# Fitting a minibinder to an actinomycete isomerase

A tryptophan marks the site on our target, (4S)-4-hydroxy-5-phosphonooxypentane-2,3-dione isomerase from Actinomycetes. A 92-residue minibinder lays its C-terminal tail against this residue and rests two helices on the neighboring surface. All structures and binding outcomes here are computed predictions, not measurements.

Target sequence: MYTLFVMLDVHADRVDEFLDAITVNATASLRDEPGCLAFDVHRDAENPTRFYLYEIYADEDAFRVAHRGAPHYARWQDAAKRCVVDGSHRNTFAHPVHLGGTAATG

Starting binder: MTVDRSGSQAEQIAQVRRYMQEKSEESRSLFLRIVVLREMLATGAAGSAEERRVAEQLLQQFEAQRPTVSAESDEAFEILEELSGGSLVEIN

Predicted structure:
Amino acid sequence: MYTLFVMLDVHADRVDEFLDAITVNATASLRDEPGCLAFDVHRDAENPTRFYLYEIYADEDAFRVAHRGAPHYARWQDAAKRCVVDGSHRNTFAHPVHLGGTAATG
Amino acid sequence: MTVDRSGSQAEQIAQVRRYMQEKSEESRSLFLRIVVLREMLATGAAGSAEERRVAEQLLQQFEAQRPTVSAESDEAFEILEELSGGSLVEIN
Repeated sequence: MYTLFVMLDVHADRVDEFLDAITVNATASLRDEPGCLAFDVHRDAENPTRFYLYEIYADEDAFRVAHRGAPHYARWQDAAKRCVVDGSHRNTFAHPVHLGGTAATG
Repeated sequence: MTVDRSGSQAEQIAQVRRYMQEKSEESRSLFLRIVVLREMLATGAAGSAEERRVAEQLLQQFEAQRPTVSAESDEAFEILEELSGGSLVEIN
């Protein structure tokens, strides 16, 4: 499994557009990519324009090839150019050591 | 990948994105085939010893195709980044 943590800032006047676009991307990823195992969107508890993504893929190819080549990813890239503050995003890649639960069972 | 550079930048980007979509579809197909074969082998659904050997051989063949598809996709993504002004926002 291959884990991605994302931090990004969104322009204050584009938050609603961002939320719509990232929700479409997250939903399509889980629906259409058998290798996308989780795609969670979080808003910072104190900064209303800062967001975190938590994503799990079955392996690196599921992210790098299947996800990045998907048509919903291309549409998300176009929206992100409008909504995300240039240079604000940070990607951190990891491998899970322990996963304590799933939202699907809750 | 070879990009037809005679068109506009937008047409070149669209060409690269279509190629990447093809690689995405190939990658998802390989993933599903690998998952099915792994499940068959884990549960004993492969049946006879001969069926099990064929499934193991197919699994190895599909797994071996993944690096080629990945490299082709990576090459296309680099071209897309170049055409898009040298930076892409990788947000998923």

Each candidate makes two mutations in the parent sequence, meaning the best binder so far.

## 1. p.Arg66Lys and p.Val89Pro

Predicted binding after p.Arg66Lys and p.Val89Pro deteriorates sharply. In the parent, Arg66 on helix 2 forms salt bridges with target Asp59 and Asp61, while the tail's Val89 touches target His89. The candidate cannot be placed reliably. Proline may restrict the tail's backbone, but its effect is not isolated.

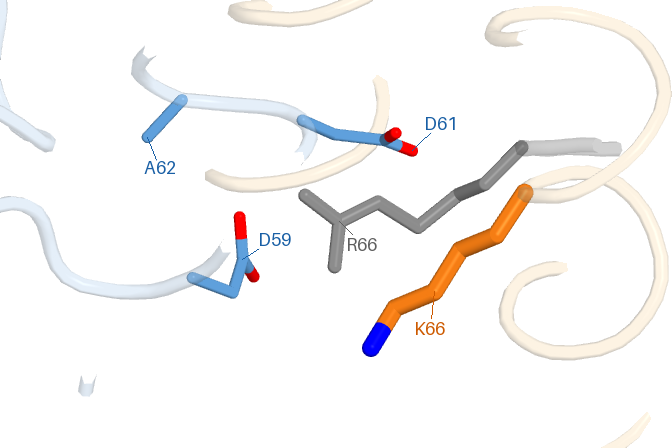
The p.Arg66Lys mutation overlaid on the parent pose, with the old side chain gray, the new one orange, and target Asp59, Asp61 and Ala62 blue. Throughout, dashed lines are the polar contacts of just the one model drawn; a bond that most other predictions lack is treated as absent in the text.

## 2. p.Glu78Asp and p.Glu90Asn

In the modeled complex, the p.Glu78Asp, p.Glu90Asn candidate binds far less favorably than the parent sequence. Binder Glu78 on helix 2 has no lasting contact, whereas the tail's Glu90 lies against target Phe63 and makes a backbone hydrogen bond to target Asn91. Its length or charge may matter, though there is no dependable new structure to check.

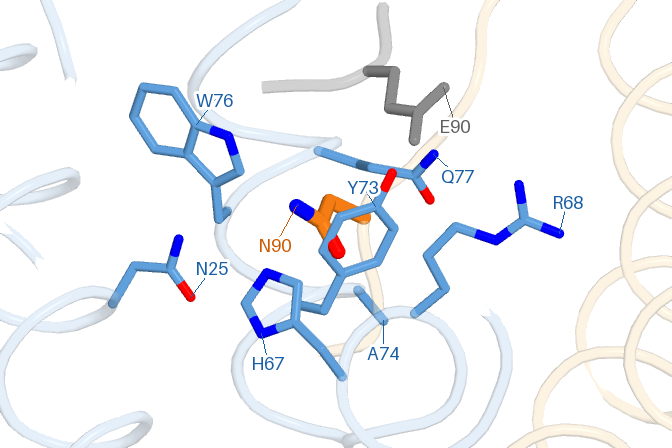
The p.Glu90Asn mutation on the parent pose, with target Arg68, Tyr73 and Trp76.

## 3. p.Lys23Ala and p.Arg28Gln

With p.Lys23Ala and p.Arg28Gln, engagement is predicted to fade markedly. On binder helix 1, Lys23 only grazes target Val65, while Arg28 lies across target Pro34 and Ala66. Removing two positive charges near an acidic surface could be costly, but the candidate's placement is uncertain.

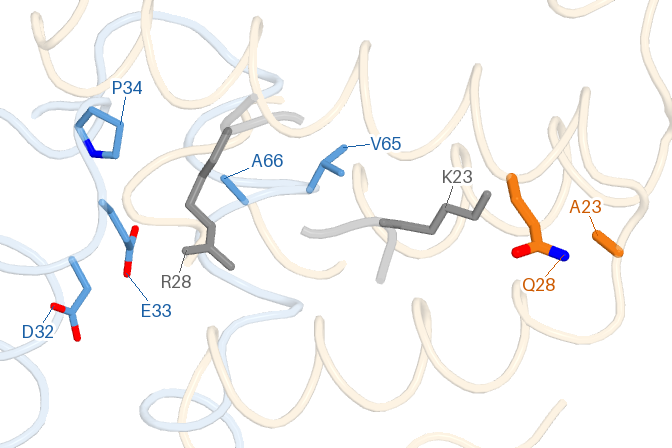
The p.Arg28Gln and p.Lys23Ala mutations on the parent pose, with target Asp32, Pro34, Val65 and Ala66.

## 4. p.Ser24Phe and p.Glu90Phe

Computed binding after p.Ser24Phe and p.Glu90Phe deteriorates greatly. On helix 1, Phe24 reaches target Ala70 and Pro71 but gives up serine's hydrogen bond to the target Ala66 backbone. Binder Ser27 and Arg28 also lose that alanine, suggesting that the ring wedges the helix away. In the tail, Phe90 merely brushes the surface and loses the backbone bond to target Asn91, although binder Asn92 gains a hydrogen bond to target Glu55.

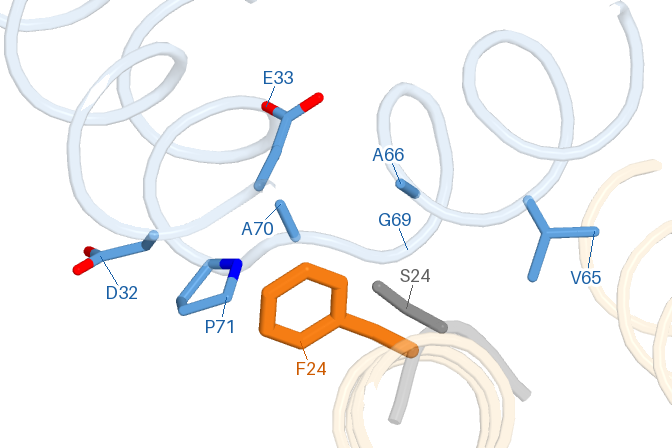
The p.Ser24Phe mutation with target Ala66, Gly69, Ala70 and Pro71.

## 5. p.Met20Gln and p.Leu80Met

The p.Met20Gln, p.Leu80Met candidate is modeled to bind much less favorably than the parent. Met20 on helix 1 covers target Gly69, and Leu80 on helix 2 hardly reaches target Gln77. Glycine leaves a flat patch that may suit methionine better than polar glutamine, but no trustworthy complex emerges to confirm this.

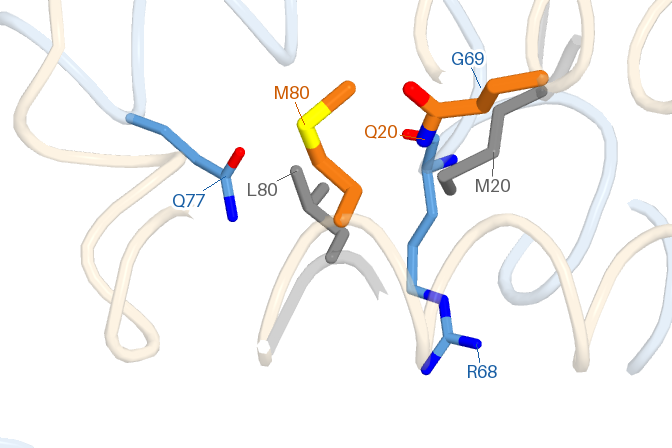
The p.Met20Gln and p.Leu80Met mutations on the parent pose, with target Arg68, Gly69 and Gln77.

## 6. p.Phe77Ala and p.Ile91Leu

With p.Phe77Ala and p.Ile91Leu, predicted engagement falls steeply. Phe77 on helix 2 leans on target Arg68, and the tail's Ile91 nestles among target Trp76, Val84 and His89. Alanine removes a ring and leucine moves a branch point, so either could spoil the fit. The new arrangement is unresolved.

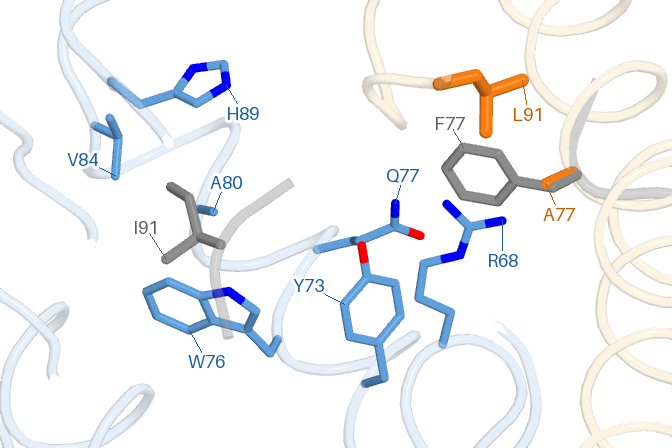
The p.Ile91Leu and p.Phe77Ala mutations on the parent pose, with target Arg68, Trp76, Val84 and His89.

## 7. p.Ser24Tyr and p.Ser27Tyr

Predicted binding after p.Ser24Tyr and p.Ser27Tyr deteriorates. Both helix 1 serines sit against target Ala66. Their replacements add hydrogen bonds, Tyr24 to the target Asp32 backbone and Tyr27 to target Asp59 and Ala62. However, target Ala66 loses its hydrogen bond and its contact with binder Arg28, and binder Arg66 loses its bridge to target Asp61. The bulky rings seem to cost more than they add.

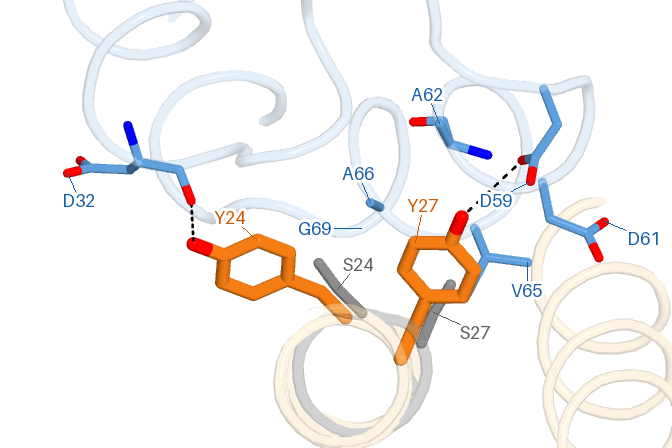
The p.Ser24Tyr and p.Ser27Tyr mutations with target Asp32, Asp59, Ala62 and Ala66.

## 8. p.Arg66Lys and p.Asn92Gly

In the modeled complex, the p.Arg66Lys, p.Asn92Gly candidate binds more favorably than the parent sequence, and both mutations carry forward. Binder Lys66 keeps the bridge to target Asp59 but only touches Asp61. At the binder's terminus, Asn92 presses against target Leu4, Phe39, Glu55, Phe63 and His67; Gly92 trades this packing for backbone hydrogen bonds to target His67 and Tyr73.

Nearby, binder Leu88 gains contact with target Lys81 and Val84, and the binder Val89 backbone bonds to target Tyr73. Glycine plausibly lets the whole tail settle, although neither mutation is tested alone.

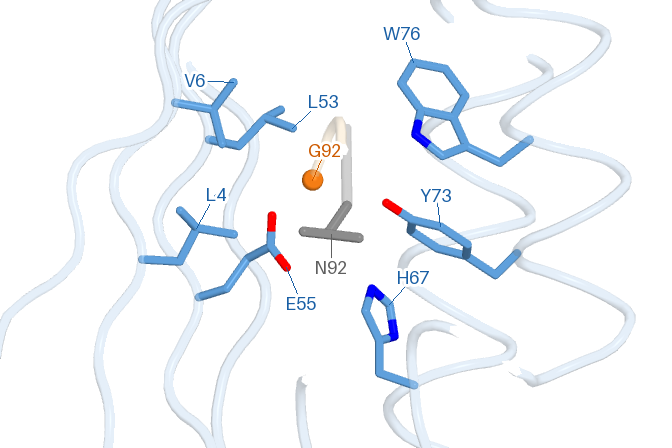
The p.Asn92Gly mutation with target Leu4, His67, Tyr73 and Trp76.

## 9. p.Ser70Arg and p.Glu78Asp

With p.Ser70Arg and p.Glu78Asp, engagement is expected to remain steady, so the parent stays. On helix 2, Arg70 replaces serine's hydrogen bond to target Asp61 with salt bridges to target Glu60 and Asp61, but approaches the like charge of target Arg64. Binder position 78 remains out of steady contact, and binder Ile91 loses target Ala80. Gains and costs may cancel.

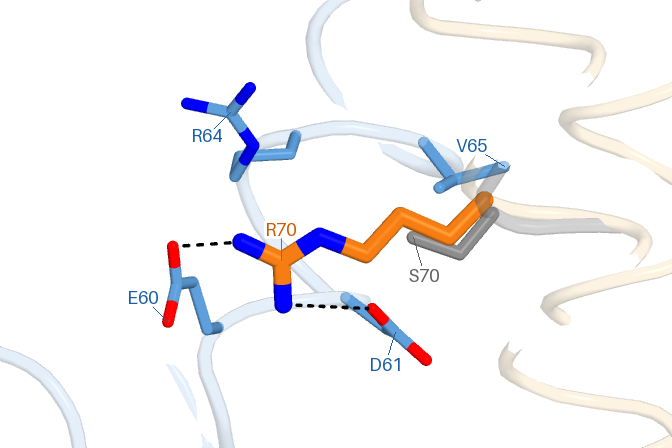
The p.Ser70Arg mutation with target Glu60, Asp61, Arg64 and Val65.

## 10. p.Asp74Trp and p.Glu90Lys

Computed binding after p.Asp74Trp and p.Glu90Lys deteriorates severely. Asp74 on helix 2 pairs with target Arg64 and Arg68, and in this parent the tail's Glu90 also bridges to Arg68. Removing both acids and adding a positive charge probably suits this basic patch poorly, though the candidate has no reliable geometry.

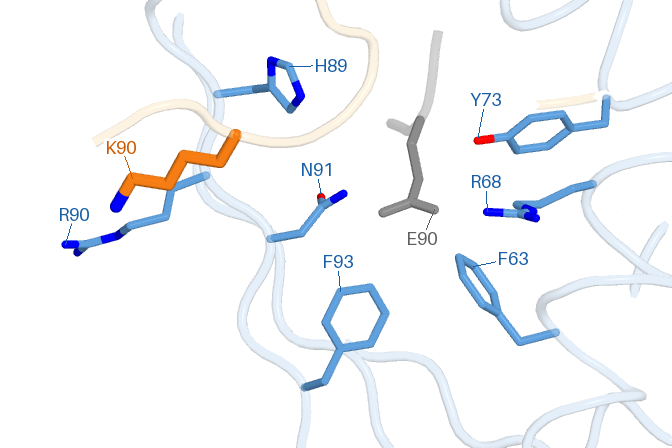
The p.Glu90Lys mutation on the parent pose, with target Phe63, Arg68, His89 and Asn91.

## 11. p.Arg28Lys and p.Leu32Pro

The p.Arg28Lys, p.Leu32Pro candidate is modeled to bind less favorably than the parent. On helix 1, Lys28 keeps target Pro34 but loses Ala66, and the new proline gives up leucine's contact with target Pro34. Binder Phe31 also leaves target Gly35, consistent with proline distorting this stretch of helix.

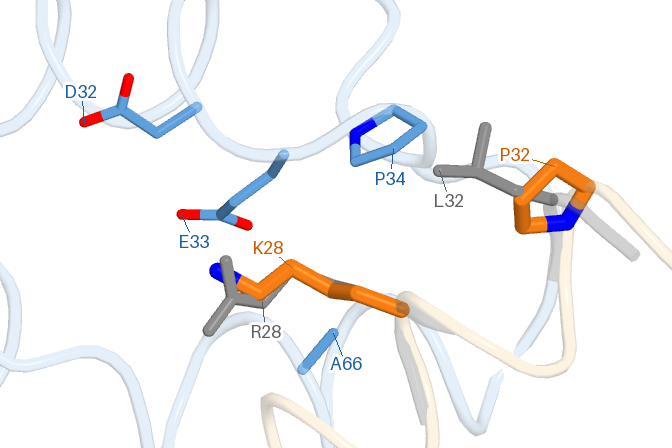
The p.Arg28Lys and p.Leu32Pro mutations with target Pro34 and Ala66.

## 12. p.Ser24Met and p.Val89Ala

With p.Ser24Met and p.Val89Ala, predicted engagement fades sharply. Methionine lacks the hydroxyl that ties binder Ser24 to target Ala66. Binder Val89 bonds to target Tyr73 and Gln77 through its backbone, as alanine could in principle. No convincing placement results, but every larger residue tried at binder position 24 has accompanied a decline.

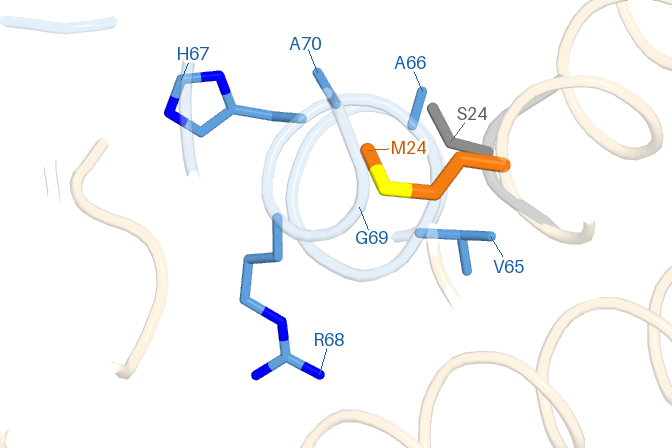
The p.Ser24Met mutation on the parent pose, with target Ala66 and Gly69.

## 13. p.Phe31His and p.Ser84Asn

Predicted binding after p.Phe31His and p.Ser84Asn deteriorates greatly. Phe31 on helix 1 covers target Pro34, Gly35 and Ala58, while Ser84 on helix 2 skims target Lys81. The smaller, more polar histidine may match that nonpolar patch badly, though the new complex is too uncertain to tell.

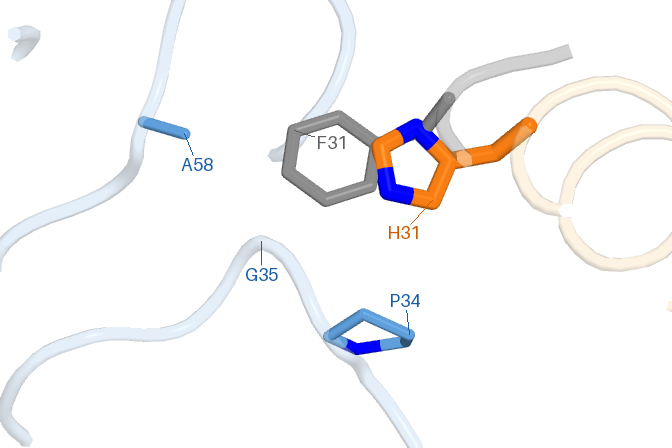
The p.Phe31His mutation with target Pro34, Gly35 and Ala58.

## 14. p.Phe77Tyr and p.Leu88Tyr

In the model, the p.Phe77Tyr, p.Leu88Tyr candidate binds far less favorably than the parent sequence. Binder Phe77 rests on target Arg68, and the tail's Leu88 fits against target Lys81, Val84 and His89. An added hydroxyl or a larger ring might crowd these sites; without a secure placement, the cause stays open.

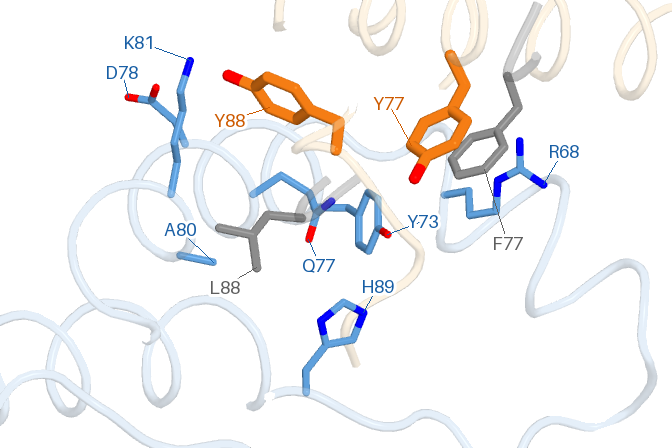
The p.Leu88Tyr and p.Phe77Tyr mutations with target Arg68, Lys81 and His89.

## 15. p.Ser73Arg and p.Ile91Gln

With p.Ser73Arg and p.Ile91Gln, engagement is expected to weaken drastically. Ser73 on helix 2 sits against target Val65, and binder Ile91 contacts target Leu8, Trp76, Ala80, Val84 and His89. The new contacts cannot be established, but a bulky charge at the first site or an amide in the largely hydrophobic second could each be harmful.

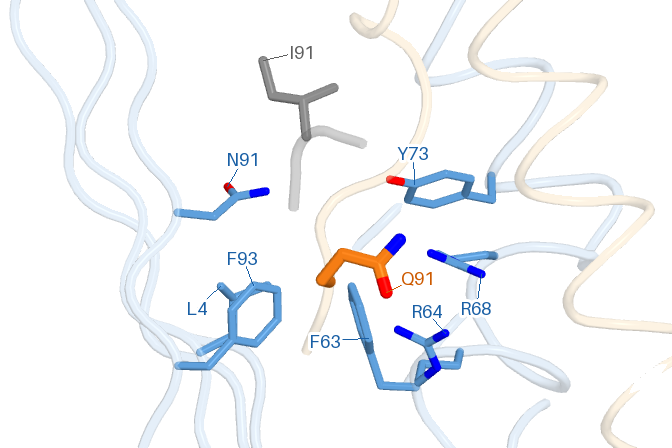
The p.Ile91Gln mutation on the parent pose, with target Phe63, Arg68 and Tyr73.

## 16. p.Leu58Arg and p.Ser70Arg

Predicted binding after p.Leu58Arg and p.Ser70Arg improves, and both join the parent sequence. Binder Arg70 again exchanges a hydrogen bond for salt bridges to target Glu60 and Asp61, and lies along target Val65 and the like-charged Arg64. Unlike in candidate 9, binder Ile91 keeps target Ala80. Position 58 on helix 2 has no persistent target contact before or after, so the contacts do not explain its role, and neither arginine earns sole credit.

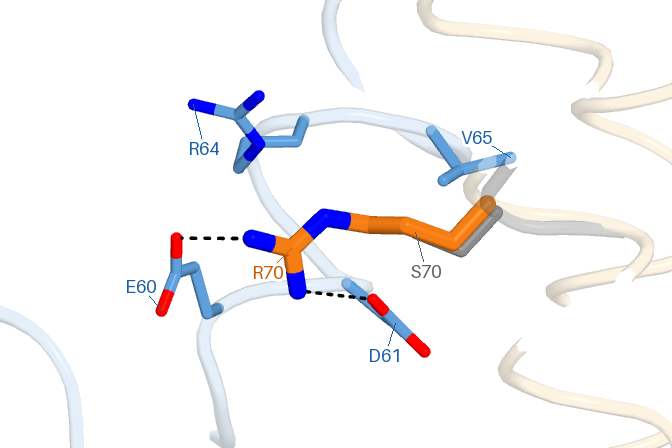
The p.Ser70Arg mutation beside target Glu60, Asp61, Arg64 and Val65.

## 17. p.Met20Leu and p.Gly92Asn

The p.Met20Leu, p.Gly92Asn candidate is computed to bind less favorably than the parent. Binder Met20 spans target Arg68 and Gly69, whereas leucine scarcely reaches Gly69. The restored Asn92 touches target Leu4 and Phe63 and bonds to target Asn25, Glu55 and Trp76, but forfeits glycine's bonds to target His67 and Tyr73. Although the helices gain contacts elsewhere, binder Leu88, Val89 and Glu90 each lose one, suggesting a less well seated tail.

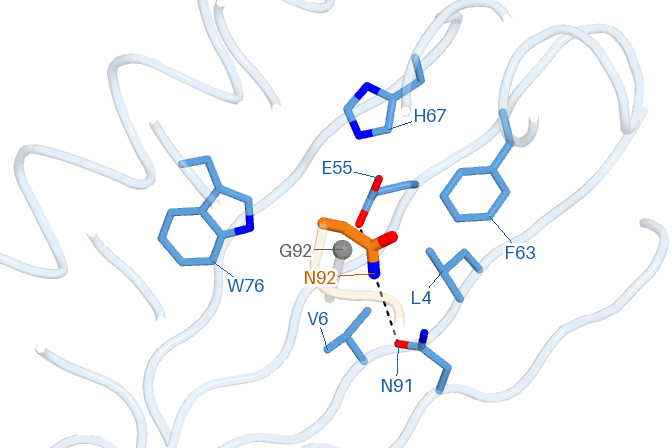
The p.Gly92Asn mutation with target Leu4, Glu55, Phe63 and Trp76.

## 18. p.Lys66Gly and p.Gly92Ala

With p.Lys66Gly and p.Gly92Ala, predicted engagement fades. In this parent, Lys66 bridges to both target Asp59 and Asp61; glycine loses both bridges and may loosen helix 2. Binder Ala92 keeps the backbone bond to target His67 and touches target Trp76, but loses the bond to target Tyr73, while binder Leu88 leaves target Val84. Either mutation could be responsible.

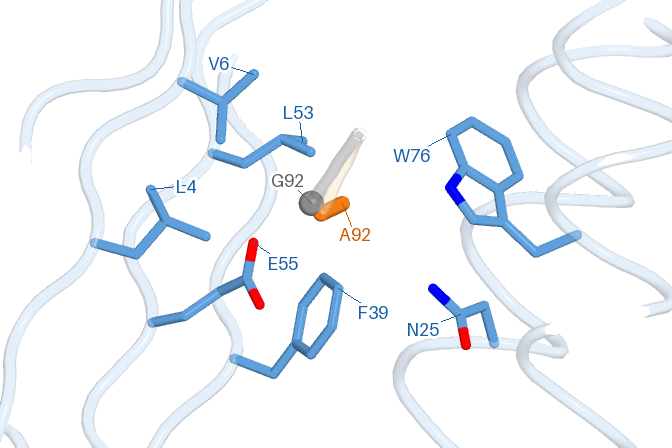
The p.Gly92Ala mutation with target Leu4, Glu55 and Trp76.

## What the target wants from a binder

Candidate 16 is the best overall. It carries p.Leu58Arg, p.Arg66Lys, p.Ser70Arg and p.Asn92Gly, has a confidently modeled interface, and is predicted to bind far better than the start.

Final binder: MTVDRSGSQAEQIAQVRRYMQEKSEESRSLFLRIVVLREMLATGAAGSAEERRVAEQRLQQFEAQKPTVRAESDEAFEILEELSGGSLVEIG

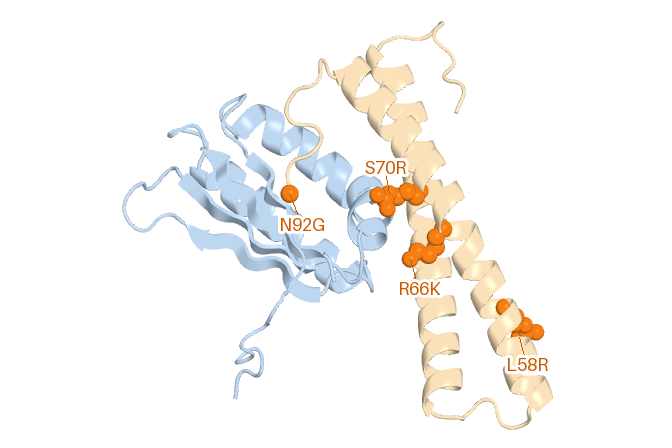
The final complex, with the target pale blue, the binder pale orange and the side chains that differ from the start as orange spheres.

Because the mutations come in pairs, preferences at single positions are inferences. In the binder's tail, the predictions favor backbone hydrogen bonds from residues 89 to 92, ending in glycine, with aliphatic Leu88 and Ile91 against the surface around target Val84 and Trp76.

On helix 2, they favor matched charges: Lys66 and Arg70 face target Asp59, Glu60 and Asp61, while binder Asp74 meets target Arg64 and Arg68. Binder Glu90 and the ring of Phe77 also engage that last arginine. On helix 1, they favor small serines at 24 and 27 and the long Arg28 beside target Ala66, Met20 over target Gly69, and nonpolar Phe31 and Leu32 against target Pro34.

The predictions argue against bulk at binder positions 24 and 27, proline at 32 or 89, polar replacements for the hydrophobic contacts, and loss of the acids at 74 and 90. Above all, they favor preserving the existing hydrogen bonds and close fit over adding contacts that displace them.